Designing a nanobody against the protease inhibitor Inh

The binder covers a surface of Inh, a protease inhibitor from Hyphomicrobiales, where hydrophobic side chains on strands and loops lie among charged ones. It is a nanobody, and most of its starting contacts come from its CDR3 loop. All structures and binding effects here are computed, not measured.

Target sequence: MRTARLPSDRSPCRFLMPLIVLAVFAGAPARAEEPLSSVIADGKPWEMIVVKRKASNILVFRPDGGGTISDSLVSINPTWRAAPGGICIRPRPEEAEKCLQLTRTKAGIEASQNGKTVWVLKR

Starting binder sequence: QVQLVETGGGLVQAGGSLRLSCAASGSVSLLYEVGWFRQAPGKEREFVATIRWIGSRTYYADSVKGRFTISRDNGKNMVYLQMHSLKPEDTAIYYCAAEGKFRFDGSDDFEYWGQGTQVTVSS

Co-folded model of the target and the binder:
Amino acid sequence: MRTARLPSDRSPCRFLMPLIVLAVFAGAPARAEEPLSSVIADGKPWEMIVVKRKASNILVFRPDGGGTISDSLVSINPTWRAAPGGICIRPRPEEAEKCLQLTRTKAGIEASQNGKTVWVLKR
Amino acid sequence: QVQLVETGGGLVQAGGSLRLSCAASGSVSLLYEVGWFRQAPGKEREFVATIRWIGSRTYYADSVKGRFTISRDNGKNMVYLQMHSLKPEDTAIYYCAAEGKFRFDGSDDFEYWGQGTQVTVSS
Repeated sequence: MRTARLPSDRSPCRFLMPLIVLAVFAGAPARAEEPLSSVIADGKPWEMIVVKRKASNILVFRPDGGGTISDSLVSINPTWRAAPGGICIRPRPEEAEKCLQLTRTKAGIEASQNGKTVWVLKR
Repeated sequence: QVQLVETGGGLVQAGGSLRLSCAASGSVSLLYEVGWFRQAPGKEREFVATIRWIGSRTYYADSVKGRFTISRDNGKNMVYLQMHSLKPEDTAIYYCAAEGKFRFDGSDDFEYWGQGTQVTVSS
């Protein structure tokens, strides 16, 4: 018995230490450590307010990286990916990706670039 | 993505007329507003005229009111600037520019720009 340093991962001992395991390693509490891009991309609609024009739109991003952004006249099918502190969005396949920083505020989730708020998501 | 191409620039005598054309292509259903800006050598770029992509609302700089008319042909995705009573101070590079419905960056400028067309008004 020479190798002892493996916690085996297929070990059928899923009987973890019953109660404490989860609580202690709530080292992944979902609140402040969950990326805001994951909060946004839950497949449910957000009101997306474009700040420059104060225009309201509907944003739906999905966990698979797809989504829609629409108003009463038009709809686009952007893709998105997580980025450090933010989100990168490709509005259409032929367009360049745009990356924005995300901040939770009392108004909702703000998306900004170079310190300037571009849009706000509200639910 | 939207591409804008200007045509119709050239040399004209003071008091003359010229019509500029802007062809829009790509994701044109996403446009909100299209217009014209100009830049003379050594000066900052200045607003000339804009028109809403949907509807008929227009806006003009004071320096061109009564002399310039902006218009749109919905079937051809074209925007025109008809210029009358041209003066030497109208000499500039004229740029077509457009703003989209869904803003994806923090710039205060219009989102899309053509490469410009030279208008030279001789005395």

Residues are numbered sequentially along each chain, without an antibody numbering scheme. Every mutation is in the binder, and each design is built on and compared with the baseline, the best design so far.

Q: Binder D105 forms a salt bridge with target K98. How does D to K at position 105 fare against the baseline?

A: It is predicted to fare far worse, and no reliable pose emerges. The likely cause is repulsion from placing a positive charge beside target K98.

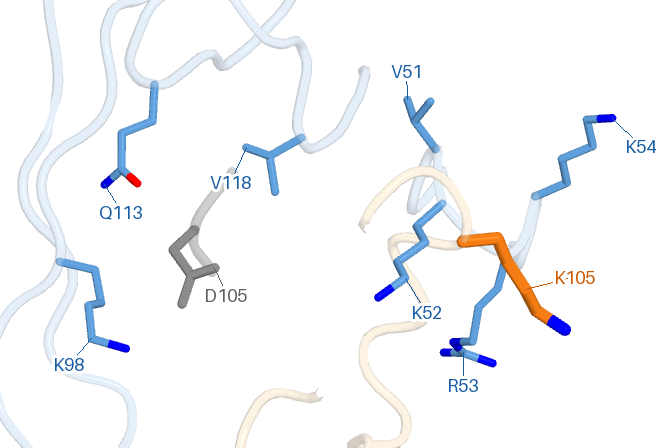
D to K at position 105, overlaid on the baseline pose near target K98 and Q113, with the old side chain gray, the new one orange and target residues blue. In every panel, a dashed line is a polar contact in that particular model; some don't hold up in repeat predictions, and the text doesn't count them.

Q: Binder S29 grazes target V74, L30 rests on target V74 and I76, R103 sits near the like-charged target K52, and D105 pairs with target K98. Do S to F at position 29, L to S at 30, R to Y at 103 and D to N at 105 together make the association less stable?

A: No, predicted stability is about the same, so the baseline stays. The pose shifts, and binder F29 and S30 make no steady contact. Y103 lies against target V50 and K52 and forms a backbone hydrogen bond with target W119, while N105 only brushes the target. Gains and losses may cancel.

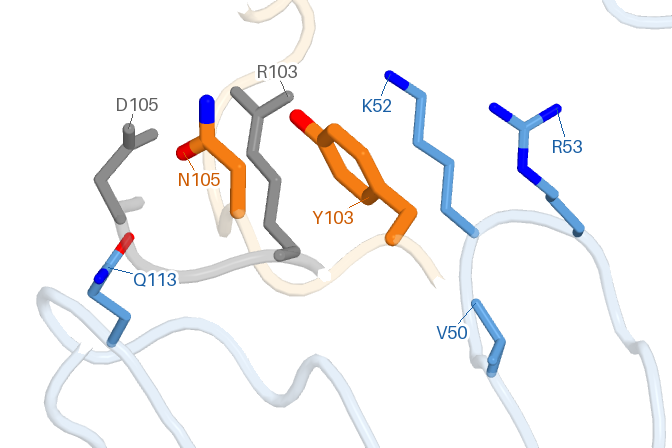
R to Y at position 103 and D to N at 105, with the old binder overlaid on the new pose, near target V50, K52 and Q113.

Q: Binder E99 forms a salt bridge with target K52. Does E to A at position 99 give a stronger or weaker binder?

A: A weaker one is predicted. Losing the bridge may matter in this setting, but without a dependable pose the cause stays open.

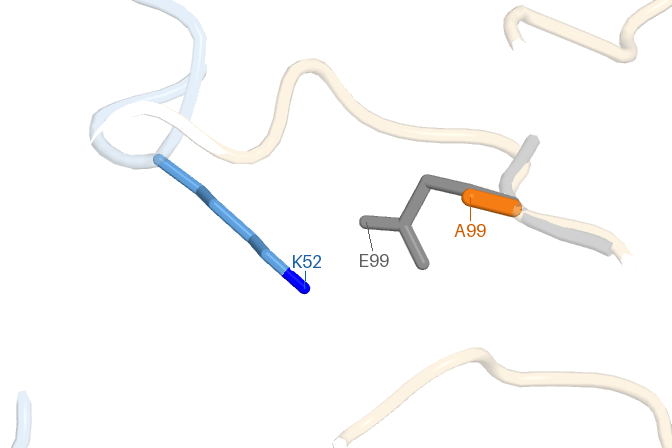
E to A at position 99, overlaid on the baseline pose beside target K52.

Q: Binder Y32 leans on target R53. Should I prioritize Y to L at position 32?

A: There is no particular reason to, as predicted binding is about unchanged. The pose shifts and L32 meets target V74, apparently trading one contact for another. The baseline keeps Y32.

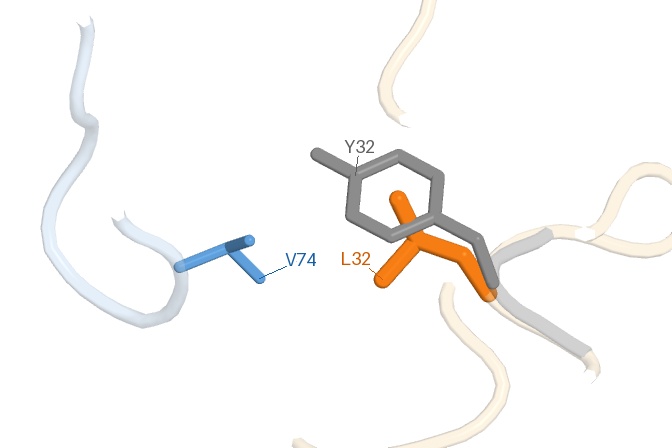
Y to L at position 32 near target V74, with the old binder overlaid on the new pose.

Q: Binder K101 has a backbone hydrogen bond to target R53 and a salt bridge with target D71. If I can only afford improvements, does K to H at position 101 qualify?

A: It doesn't, since computed binding is flat. In a shifted pose, H101 keeps the backbone bond, hydrogen-bonds to target D71 and touches target L73 and V74. These contacts plausibly make up for the salt bridge.

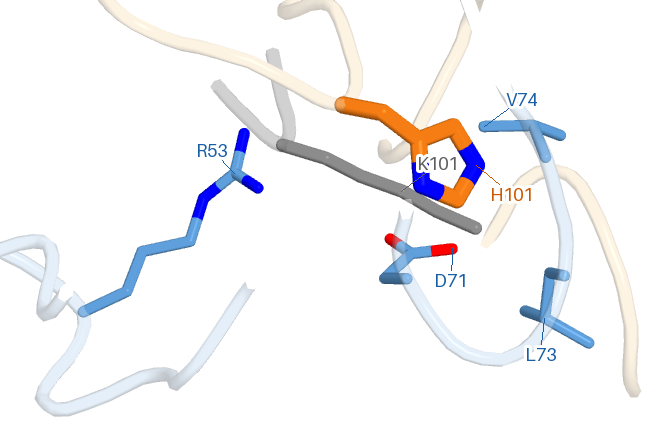
K to H at position 101, among target R53, D71, L73 and V74.

Q: The baseline still pairs its K101 with target D71. Might K to D at position 101 bind more poorly?

A: Yes, far poorer binding is expected. The model settles on no pose, probably because one acid now faces another.

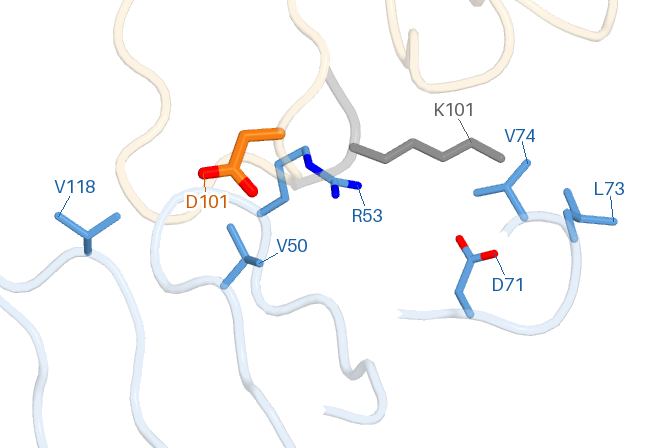
K to D at position 101, overlaid on the baseline pose near target R53 and D71.

Q: How does K to L at position 101, replacing that same partner of target D71, fare?

A: It is predicted to fare worse, with an uncertain pose. Leucine offers target D71 neither a charge nor a side-chain hydrogen bond, which likely explains the loss.

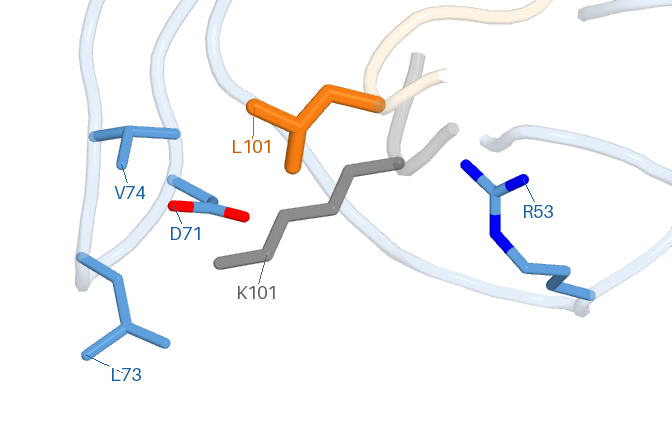
K to L at position 101, near target D71, L73 and V74.

Q: Binder K101 remains bonded to target R53 and D71. Does K to R at position 101 destabilize the association?

A: No, the modelled association becomes more stable, and this design is the new baseline. R101 keeps both bonds and also lies against target L73 and V74, so arginine seems to combine the charge of lysine with the packing of histidine. As the pose shifts, binder F104 reaches target W119 and binder D105 loses its salt bridge, which suggests that bridge is dispensable.

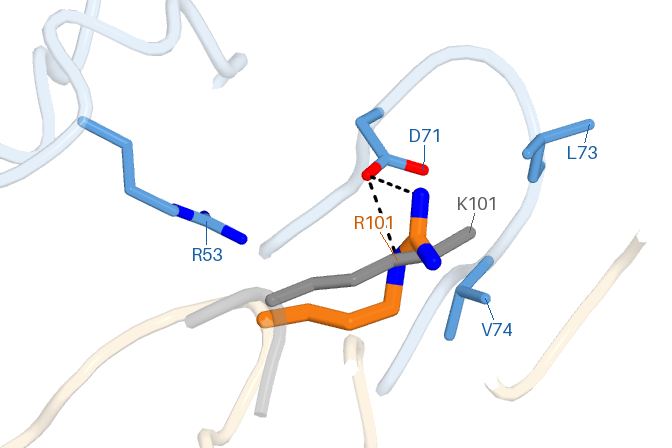
K to R at position 101, among target R53, D71, L73 and V74.

Q: Binder L30 now touches target I76 and R92, R101 pairs with target D71, F104 nestles against target I69, P91, K98 and W119, and F110 grazes target K52. Do L to F at position 30, R to G at 101, F to I at 104 and F to Y at 110 give a stronger or weaker binder?

A: A far weaker one is predicted, with no trustworthy pose. Removing the arginine and shrinking the side chain at 104 are both plausible causes, but this design cannot separate them from the other mutations.

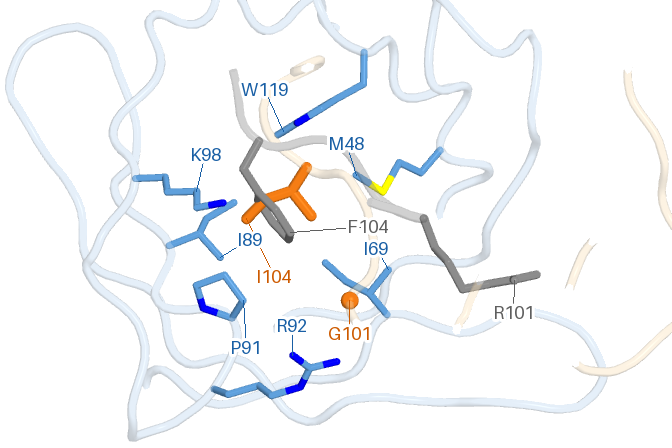
F to I at position 104 and R to G at 101, with target I69, I89, P91, K98 and W119.

Q: Binder R103 sits near the like-charged target K52, touches target V118 and has a backbone hydrogen bond with target W119. Should I prioritize R to V at position 103?

A: Yes, predicted binding rises, and this becomes the baseline. V103 keeps the backbone bond and fits against target V50 and K52. Binder E99 and G100 gain bonds to target R53, while backbone bonding to target K52 passes from binder D108 and D109 to S107. Relief of repulsion probably helps, and valine suits strand-like backbone pairing.

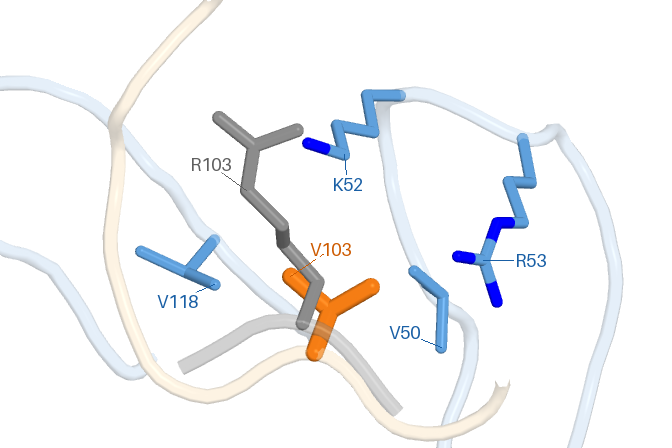
R to V at position 103, beside target V50, K52, R53 and V118.

Q: Binder F102 is surrounded by target N57, I69, S70, D71, V74 and I76. Does F to H at position 102 qualify as an improvement?

A: It doesn't, as predicted binding drops steeply and no clear pose remains. A smaller, more polar ring likely suits the target's isoleucines and valine poorly.

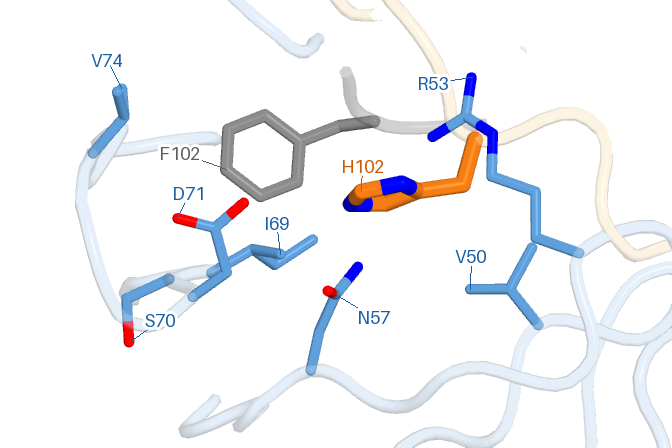
F to H at position 102, overlaid on the baseline pose near target N57, I69, S70 and V74.

Q: Binder R101 bonds to target R53 and D71 and lies along target L73 and V74. Might R to L at position 101 bind more poorly?

A: Yes, poorer binding is expected. L101 retains only the backbone bond to target R53, and binder F102 loses touch with target D71. Hydrophobic character alone again appears insufficient here.

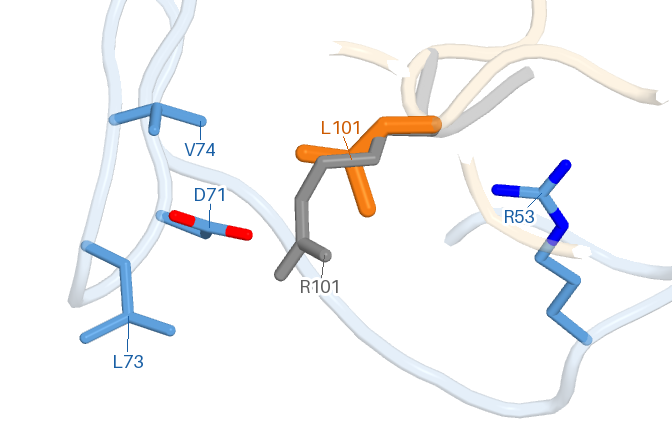
R to L at position 101, near target R53, D71, L73 and V74.

Q: Binder L30 touches target I76 and R92, I54 rests on target L73, E99 pairs with target K52 and R53, and G106 has backbone hydrogen bonds with target Q113 and K116. How do L to I at position 30, I to T at 54, E to K at 99 and G to Y at 106 fare together?

A: They are predicted to fare better, and all four enter the baseline. Binder I30, T54 and K99 make only light contact. Y106 lies against target K52 and K116, with backbone bonds to target K52 and Q113, and binder D108 switches its salt bridge from target K116 to R53. The tyrosine's added surface may help, though no mutation is tested alone. The salt bridges at position 99 are evidently not essential in this combination.

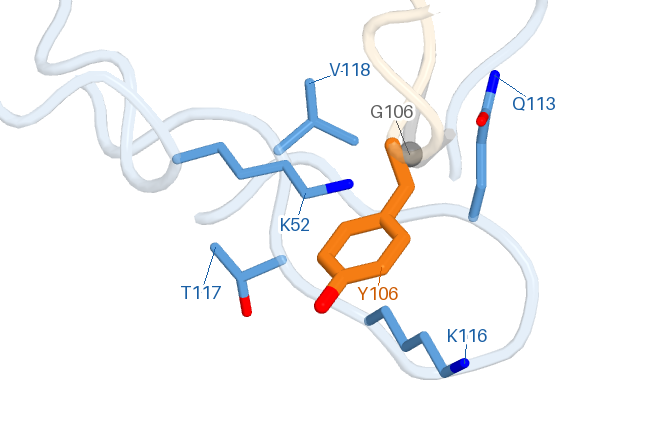
G to Y at position 106, near target K52, Q113 and K116.

Q: Binder G100 has only a backbone hydrogen bond to target R53. Does G to F at position 100 make the association less stable?

A: No, it is computed to become more stable, and the baseline takes this mutation. F100 keeps the bond and lays its ring against target I76, P91 and R92, probably covering surface that glycine cannot reach. Binder E111 also gains a salt bridge with target K98.

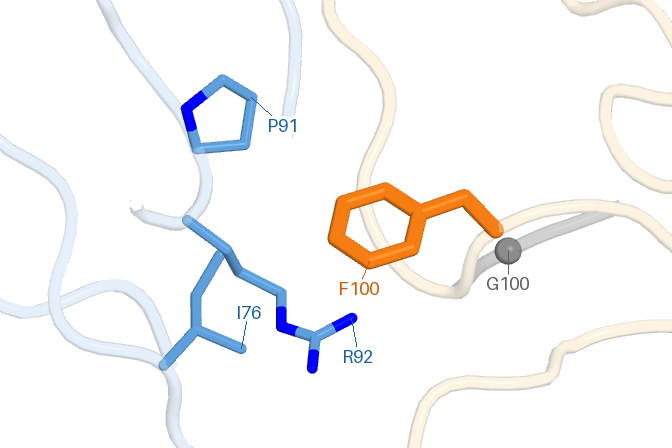
G to F at position 100, with target I76, P91 and R92.

Q: Binder S27 hydrogen-bonds to target R92, T54 touches target L73, R101 pairs with target D71, and Y106 rests on target K52 and K116. Do S to L at position 27, T to K at 54, R to N at 101 and Y to D at 106 give a stronger or weaker binder?

A: The prediction is far weaker, without a credible pose. The arginine's salt bridge and the tyrosine's packing are removed together, so the blame cannot be assigned to one mutation.

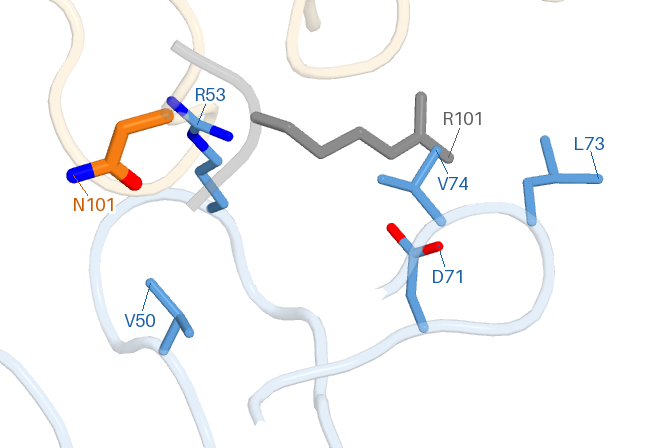
R to N at position 101, overlaid on the baseline pose near target R53, D71, L73 and V74.

Q: Binder F102 still sits among target N57, I69, S70, D71, V74 and I76. Should I prioritize F to Y at position 102?

A: No, predicted binding falls sharply. Y102 keeps most of those neighbors and hydrogen-bonds to the backbone of target V74, but no longer packs against target S70 or D71. Elsewhere, binder Q1, D105 and E111 each lose a contact. The site may accommodate a hydroxyl badly, although the contacts do not fully explain so large a drop.

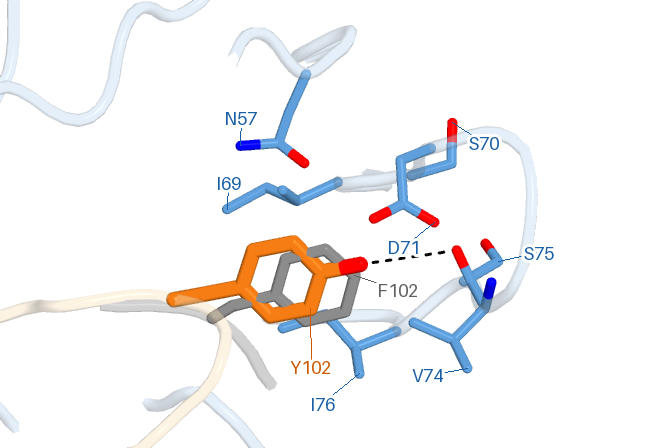
F to Y at position 102, among target N57, I69, S70, D71, V74 and I76.

Q: Binder S29 only skims target V74. Does S to T at position 29 qualify as an improvement?

A: It doesn't, because modelled binding is flat. T29 makes the same faint contact, so its extra methyl group likely has little to do. The baseline keeps S29.

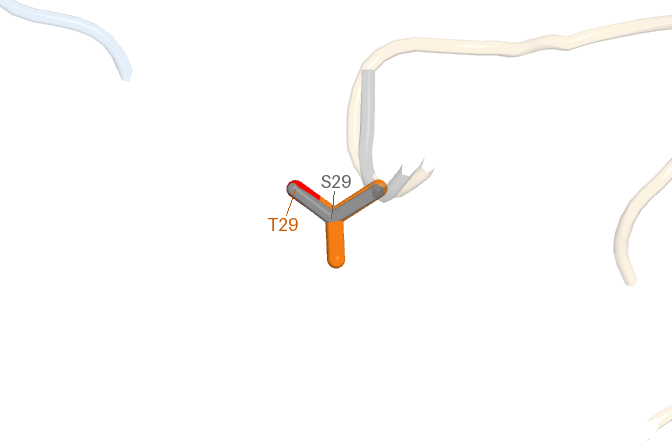
S to T at position 29, with no target residue close enough to be drawn.

The best design overall is the baseline reached with G to F at position 100. It also carries L to I at 30, I to T at 54, E to K at 99, K to R at 101, R to V at 103 and G to Y at 106. It is predicted to bind far better than the starting binder, and its interface is modelled with confidence.

Final binder sequence: QVQLVETGGGLVQAGGSLRLSCAASGSVSILYEVGWFRQAPGKEREFVATIRWTGSRTYYADSVKGRFTISRDNGKNMVYLQMHSLKPEDTAIYYCAAKFRFVFDYSDDFEYWGQGTQVTVSS

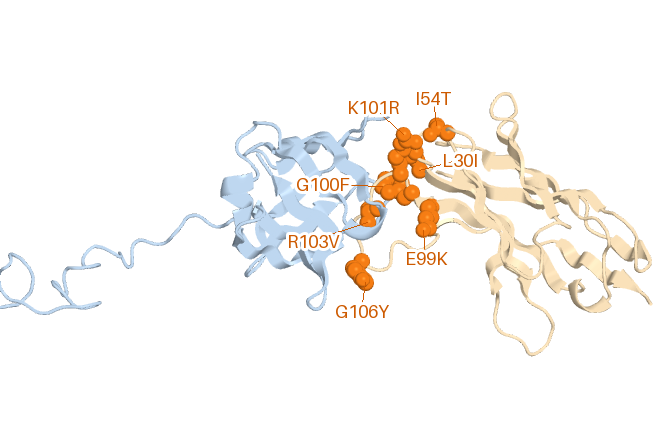
The whole final complex, with the target pale blue, the binder pale orange and side chains that differ from the start as orange spheres.

For this target, the predictions favor an interface carried by binder positions 100 to 106, with backbone hydrogen bonds to target K52, R53, Q113 and W119. They favor phenylalanine at 100 against target I76 and P91, arginine at 101 to pair with target D71 while covering L73 and V74, and phenylalanine at 102 among target I69, V74 and I76. At 103 they favor valine, small and uncharged, beside target V50. F104 and Y106 make broad contacts and look worth keeping, although both are only changed alongside other mutations. Positions 29 and 32 tolerate the substitutions tried.

The predictions argue against an acid or a leucine at 101, a polar ring at 102, and a positive charge at 103 or 105, where target lysines lie close by.